# A helical minibinder for a sigma-70 region 4 protein

How does a small protein cover a nonpolar surface while also satisfying the charges around it? This site on the RNA polymerase sigma-70 region 4 domain-containing protein from Actinomycetes mixes valine, leucine and methionine with arginine, lysine and acidic residues. Nonpolar groups benefit from leaving water, whereas charged groups that lose water need partners in its place.

Target sequence: MELSDDVVRDAAAGDVQATRQVYEALSPRVLGYLRSRGVEDPEGCTSEVFLSLVPRLVGLDGGAAGLRTLAFSIAHARVVDDARRRARRPHVLAYEPEHDDRTSESAEQRAVASVEAERAVRLMQRLGEDQRAVVSLRVVGDLTLEETAQVLGKTVPSVKQLQRRGLERLRELMVAPEVPS

Starting binder, 68 residues: MDFDEIEKEIKENPSTSFLLLINLILKDYYDELKDSDDEEDSKEIERAPELLQTVKKKFFKRFLGIEV

Structure prediction before any mutation:
């Protein structure tokens, strides 16, 4: 369901039902974006995004588009911070995540879509960083070019070029690896 | 753009990665059409949004686990 400007206005006024509707409409797309960008704890990070978003709803301008831009701007900042944190302290990444609680508890969700979703995430990880950011926001976040440009602090022409280059790269990767001729 | 081939592939249980690619192909195509005053392909313009909606629904179901 697309968010209406009326729901966004009511959430901005503190309406609990409208705030819940905002969470339900956006949180799967925010989670998917964070997963596609390789965040270490995407579920926890999603919760942090919405904890940051809710108080900033007060006085929000721009209706549903403004809300999407704000939500994904917060998410994108978390991606950048997560990447820099991991670069400074790689010891967490070197540990044995395969034994952590994340793999032992959610077998039912893994059975439904996990293999193909994980393959799609790994495919996106083979894009350059800016290409992956654009592709993830456009496809997983379902943002417009203008919203994507705002989130990334880029121009619309730059986003279009990154999108086009990302598309070309994906075509190459998905065509079966060339058989040496 | 070969919309007939895309529609065929989508009906044949496409992978999530294929849906990602097609979603992006259609968005790129649609972005260029919206900047054009060309009305020669008005039927194709109307079909592209419908096909994109179908692809988006399938992708979101498989990648995000949501119905749209």
């Amino acid at each position: 369901m697309e968010l209406s400007d009326d729901v966004v206005r009511d959430a901005a006024a503190g309406d609990v039902q409208a705030t819940r509707q905002v969470y339900e409409a956006l949180s799967p797309r925010v989670l998917g974006y964070l997963r596609s960008r390789g965040v270490e704890d995407p579920e926890g990070c999603t919760s942090e995004v919405f904890l940051s978003l809710v108080p900033r709803l007060v006085g929000l301008d721009g209706g549903a588009a403004g809300l999407r831009t704000l939500a994904f701007s917060i998410a994108h900042a978390r991606v950048v911070d997560d990447a820099r944190r991991r670069a400074r302290r790689p010891h967490v990444l070197a540990y044995e995540p395969e034994h952590d609680d994340r793999t032992s508890e959610s077998a039912e969700q893994r059975a439904v879509a996990s293999v193909e979703a994980e393959r799609a995430v790994r495919l996106m990880q083979r894009l350059g960083e800016d290409q992956r950011a654009v592709v993830s926001l456009r496809v997983v976040g379902d943002l417009t070019l203008e919203e994507t440009a705002q989130v990334l602090g880029k121009t619309v022409p730059s986003v279009k070029q990154l999108q086009r280059r990302g598309l070309e790269r994906l075509r190459e990767l998905m065509v079966a690896p060339e058989v040496p001729s | 753009m070969d919309f007939d081939e895309i529609e065929k592939e989508i009906k044949e249980n496409p992978s999530t990665s294929f849906l990602l690619l097609i979603n992006l192909i259609l968005k790129d195509y649609y972005d260029e059409l919206k900047d054009s005053d060309d009305e020669e392909d008005s039927k194709e313009i109307e079909r592209a949004p419908e096909l994109l909606q179908t692809v988006k629904k399938k992708f979101f179901k498989r990648f995000l686990g949501i119905e749209v």

All structures and binding effects described here are computed, not measured.

The binder meets the target mainly through helices 2 and 3. Every substitution is in the binder, and each mutant is built on, and compared with, the best design so far.

## The middle of helix 2 and the charged rim

Should L24A and D31V be adopted, the target is predicted to be held far more weakly. Binder L24 rests against target V135, V139, Q163 and L167, a surface that alanine only grazes. Binder D31 forms a salt bridge with target R138 and a hydrogen bond with Q163; valine lies against target L145 and K160 but can make neither bond. Lost packing and lost polar pairing could both contribute, and neither substitution is kept.

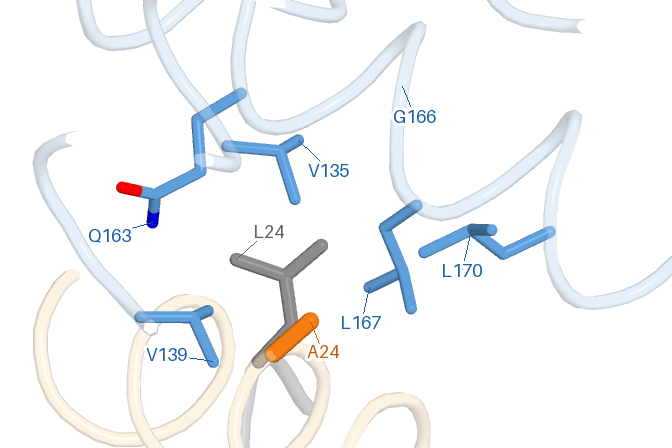
Binder L24A beside target V135, V139, Q163, L167 and L170, with the old side chain in gray, the new one in orange and target residues in blue. In every panel, a dashed line is a polar contact in that particular model; some don't hold up in repeat predictions, and the text doesn't count them.

With F18Q, Y29R and E32D, predicted binding is improved. Binder Q18 settles against target M174, which the phenylalanine only brushes, while position 29 has no lasting target contact in either form. The shorter acid at binder position 32 keeps the salt bridges to target K160 and R164. These modest differences do not single out a cause. All three substitutions are carried forward.

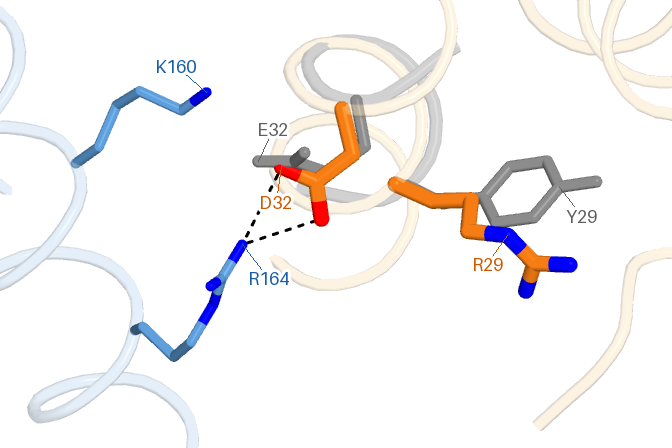
Binder E32D and Y29R, with target K160 and R164.

Computed affinity after A48I and F60D is improved. Binder position 48 stays off the interface. Binder F60 lies against target V140 and D142, whereas aspartate forms a salt bridge with target R29. Elsewhere, binder D28 gains a hydrogen bond to target Q163. An acid plausibly suits this charged edge better than a ring, although an indirect effect of I48 cannot be excluded. Both substitutions join the best design so far.

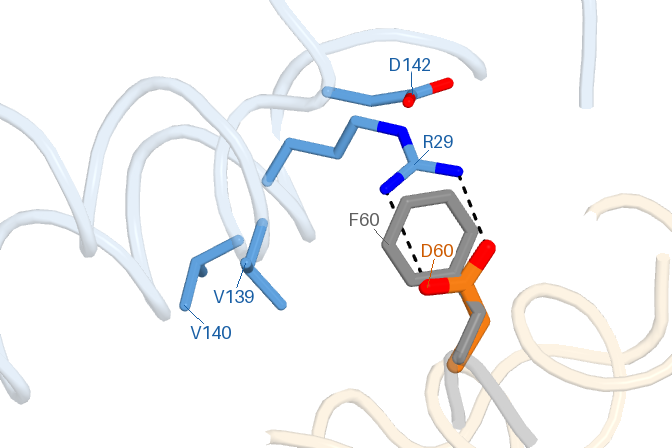
Binder F60D, with target R29, V139, V140 and D142.

## The N-terminal part of helix 2

The expected outcome of T16V and E40D is no real change in binding. Binder T16 hydrogen-bonds to target E116 through both side chain and backbone; valine loses those bonds but stays in contact. The bonds may be worth little because water competes for the same groups. Binder position 40 makes no steady target contact with either acid, and the mutant is set aside.

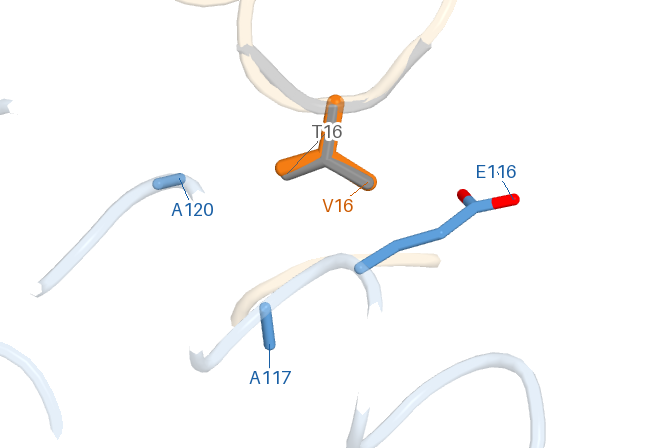
Binder T16V, with target E116, A117 and A120.

If S17N and K27L are introduced, the target is expected to be held about as tightly. Binder N17 reaches farther than serine, touching target L123 and M174 and hydrogen-bonding to the backbone of A120. Binder L27 still leans on target R138, but lacks the lysine's hydrogen bond to that backbone and its salt bridge to target D142. Gains and losses may cancel, or each may be small. Neither substitution is retained.

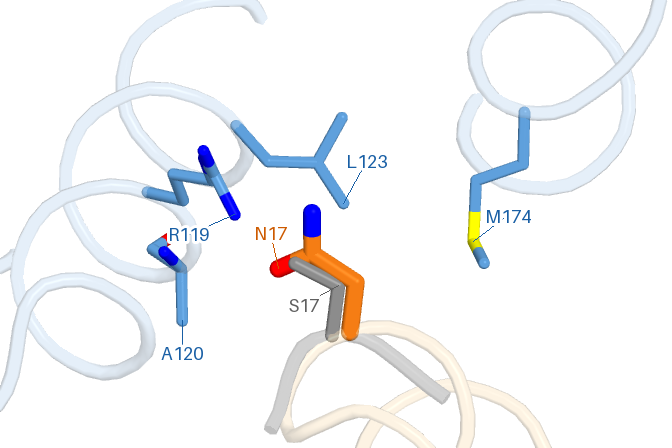
Binder S17N, with target R119, A120, L123 and M174.

Modelled binding under T16V, L24V and V68Y is preserved. Binder V16 again gives up the hydrogen bonds to target E116, and V24 keeps only target L167 from the leucine's partners. Binder Y68 adds a hydrogen bond to target R29, but binder K56 comes close to that like-charged arginine and binder K27 loses its salt bridge. With no net advantage, the best design so far stands.

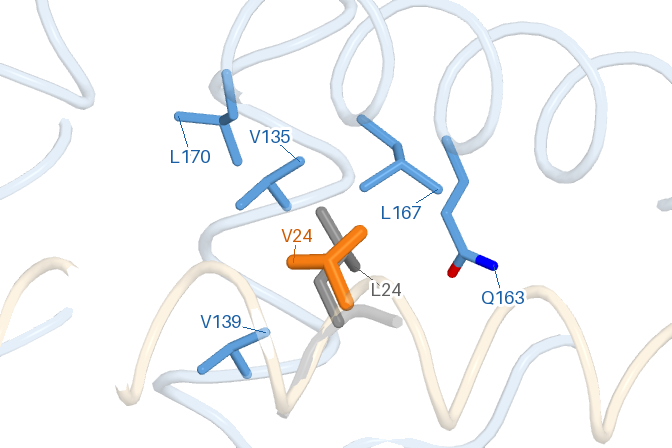
Binder L24V, with target V135, V139, Q163, L167 and L170.

## Helix 3 and the adjoining face of helix 2

After T16I, F63Y and L64Y, predicted affinity is reduced. Binder F63 sits in a nonpolar patch formed by target A117, A120, V121, M124 and V140. Tyrosine keeps only A117 of these and hydrogen-bonds to the backbone of target G32, perhaps because its hydroxyl is poorly suited to the patch. Binder I16 trades hydrogen bonding for contact with target A117, and binder Y64 reaches target P28 and bonds to the V140 backbone. Lost packing at position 63 is a plausible cause, though it is not isolated. The mutant is dropped.

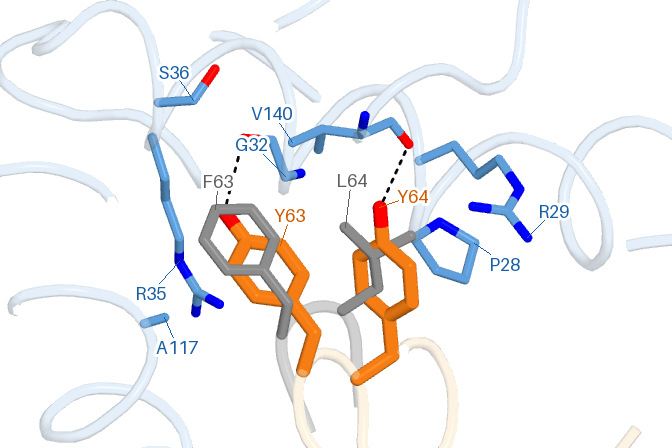
Binder F63Y and L64Y, with target P28, R29, G32, A117 and V140.

The computed outcome of L24M, R62Y and F63I is a loss of binding. Binder M24 keeps most of the leucine's partners but leaves target L167, and position 62 only skims the target before and after. Binder I63 reaches just A117 in the target's nonpolar patch. Isoleucine is hydrophobic too, so the size and shape of the ring may be what is missing. None of these substitutions is kept.

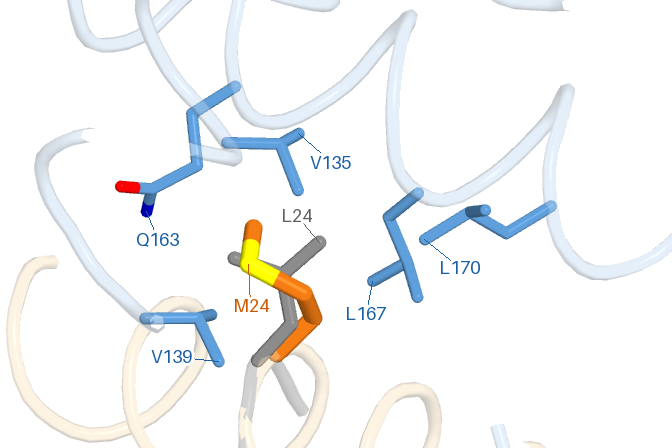
Binder L24M, with target V135, V139, Q163, L167 and L170.

Should S17N and N23Q be adopted, the target is predicted to be held about equally tightly. Binder N17 again bonds to the backbone of target A120 and meets L123 and M174, while either amide at position 23 rests on target V139. Binder K27 is intact here, which suggests that the extra contacts of N17 bring little in themselves. The mutant is not carried forward.

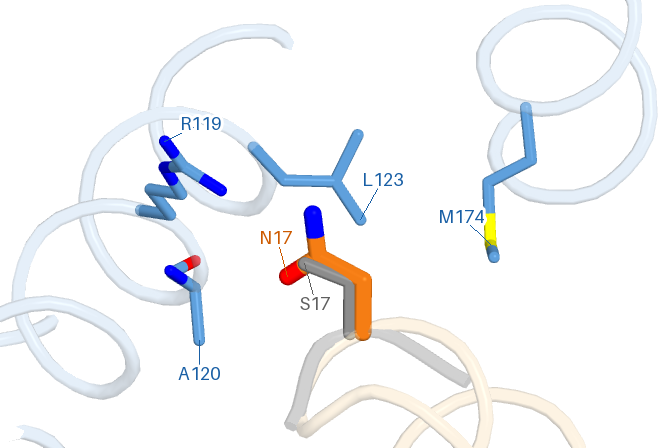
Binder S17N, shown near target R119, A120, L123 and M174.

Binding under T16V, S17N and K27L is predicted to be preserved. Binder V16 touches target E116 and A120, and binder N17 touches target L123 and M174, this time without its hydrogen bond. The polar links made by binder T16 and K27 disappear, while binder L20 gains contact with target L170. Added packing may offset those links, but the best design so far remains in place.

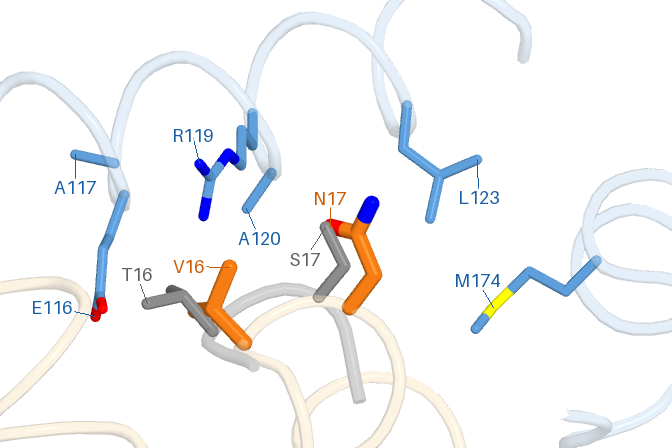
Binder S17N and T16V, with target E116, A120, L123 and M174.

Modelled affinity after L24V, F63I and L64R is reduced. Binder V24 retains only target L167, and binder I63 only target A117. Binder R64 shifts from target R29 to P28 and makes a backbone hydrogen bond to R35, while binder I66 loses its contact with target P28. Since L24V is tolerated in an earlier mutant, suspicion falls on the helix 3 substitutions, particularly the recurring loss of F63. The mutant is discarded.

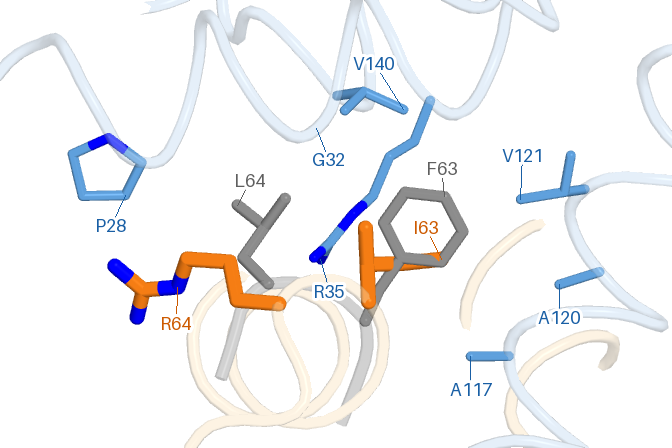
Binder F63I and L64R, with target P28, R35, A117, A120, V121 and V140.

## The nonpolar face and its edges

For Q18Y, L21I and V68I, the predicted outcome is no real change in binding. In this comparison, binder position 18 only brushes target M174 with either side chain. Binder I21 keeps target M174 and adds L170, and position 68 forms no stable contact. The interface is barely altered, and the substitutions are left out.

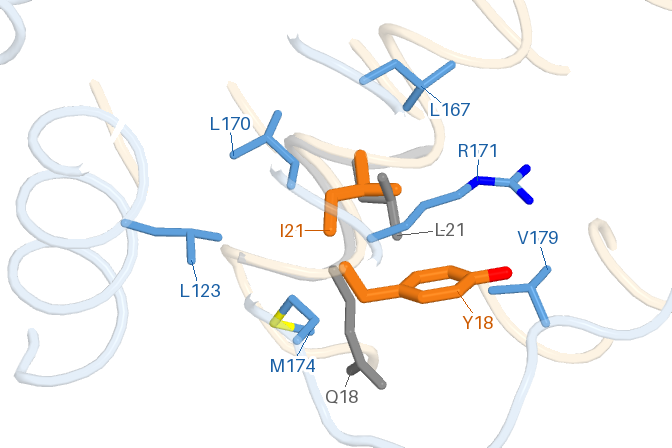
Binder L21I and Q18Y, with target L123, L167, L170, R171 and M174.

If only T16V and L24V are made, the target is expected to be held about as tightly as before. Binder V16 exchanges hydrogen bonds for packing against target E116 and A120, and binder V24 withdraws from target V135, V139 and Q163. The pair therefore appears tolerable without help from Y68, though the contacts do not explain why the lost packing costs so little. Neither valine is kept.

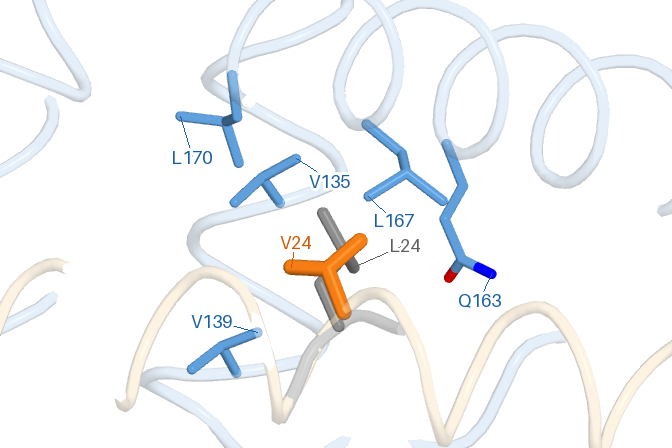
Binder L24V, shown near target V135, V139, Q163 and L167.

Computed binding under N23Q and R62K is preserved. Binder Q23 stays against target V139. Binder K62 forms a salt bridge with target E116, which the arginine scarcely touches in the best design so far. Such a pair may return little more than it costs to remove water from the charges. This mutant is also set aside.

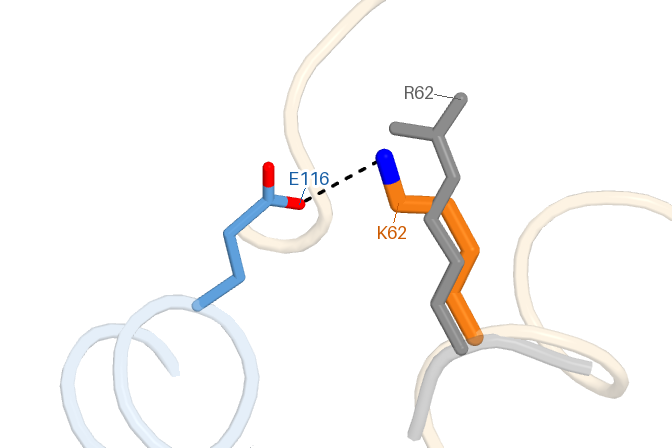
Binder R62K, with target E116.

Predicted affinity after T16V, S17N and L24V is essentially unchanged. Binder V16 lies on target E116 and A120, binder N17 bonds to the target A120 backbone, and binder V24 holds only target L167. Adding N17 to the two valines brings no evident benefit, in line with its other appearances, and the best design so far is retained.

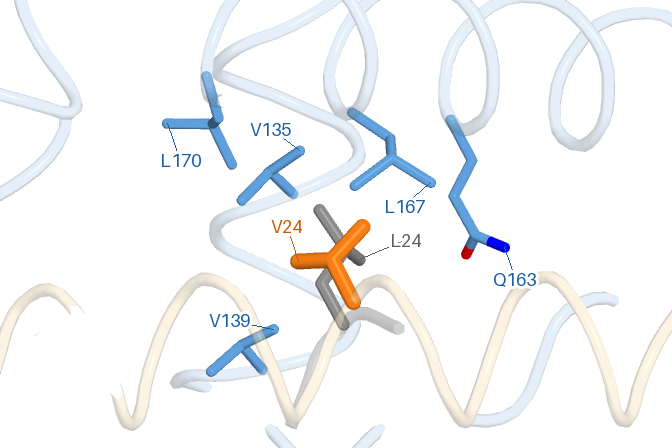
Binder L24V, alongside target V135, V139, L167 and L170.

The modelled outcome of S15R, T16L and L20F is no real change in binding. Binder L16 keeps the backbone hydrogen bond to target E116 and spreads onto A117 and A120. Binder F20 adds target V135 and L170 to the leucine's partners, M124 and V139. However, binder R15 places a positive charge near target R119, and that repulsion may cancel any benefit of broader packing. The substitutions are not adopted.

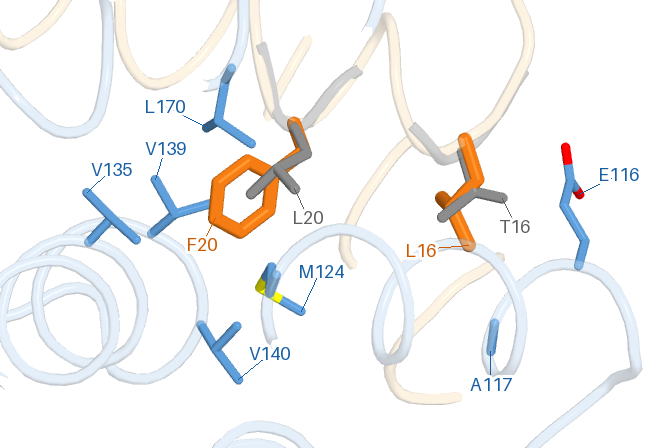
Binder L20F and T16L, with target E116, A117, M124, V135, V139 and L170.

## The whole interface

The best design overall carries F18Q, Y29R, E32D, A48I and F60D. It is predicted to bind better than the starting binder, and its interface is modelled with confidence.

Final sequence: MDFDEIEKEIKENPSTSQLLLINLILKDRYDDLKDSDDEEDSKEIERIPELLQTVKKKFDKRFLGIEV

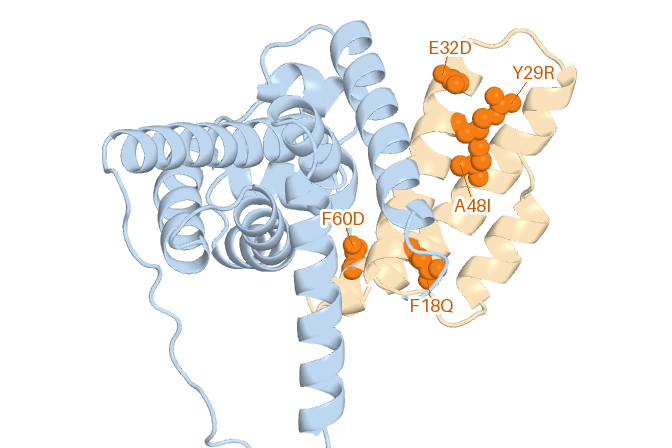
The final complex, with the target in pale blue, the binder in pale orange and side chains that differ from the start as orange spheres.

The predictions favor a nonpolar centre bordered by complementary charges. Binder L20, L21, L24, I25, F59 and F63 cover the target's hydrophobic surface. Phenylalanine appears preferred at position 63: every mutant with tyrosine or isoleucine there has weaker predicted binding, although each carries other substitutions too. Position 24 accepts leucine or, in the combinations tried with F63 intact, valine.

Around this centre, the favored design presents acids to the target's basic residues. Binder D28, D31, D32 and D35 meet the cluster of target R138, K160 and R164, and binder D60 pairs with target R29. Binder K27 and K56 face target D142, though the K27 bridge appears dispensable. Binder positions 16, 17 and 23 tolerate some variation, with no predicted gain from the alternatives tried.

The predictions argue against replacing F63, and most strongly against cutting L24 back to alanine while also removing the acid at position 31.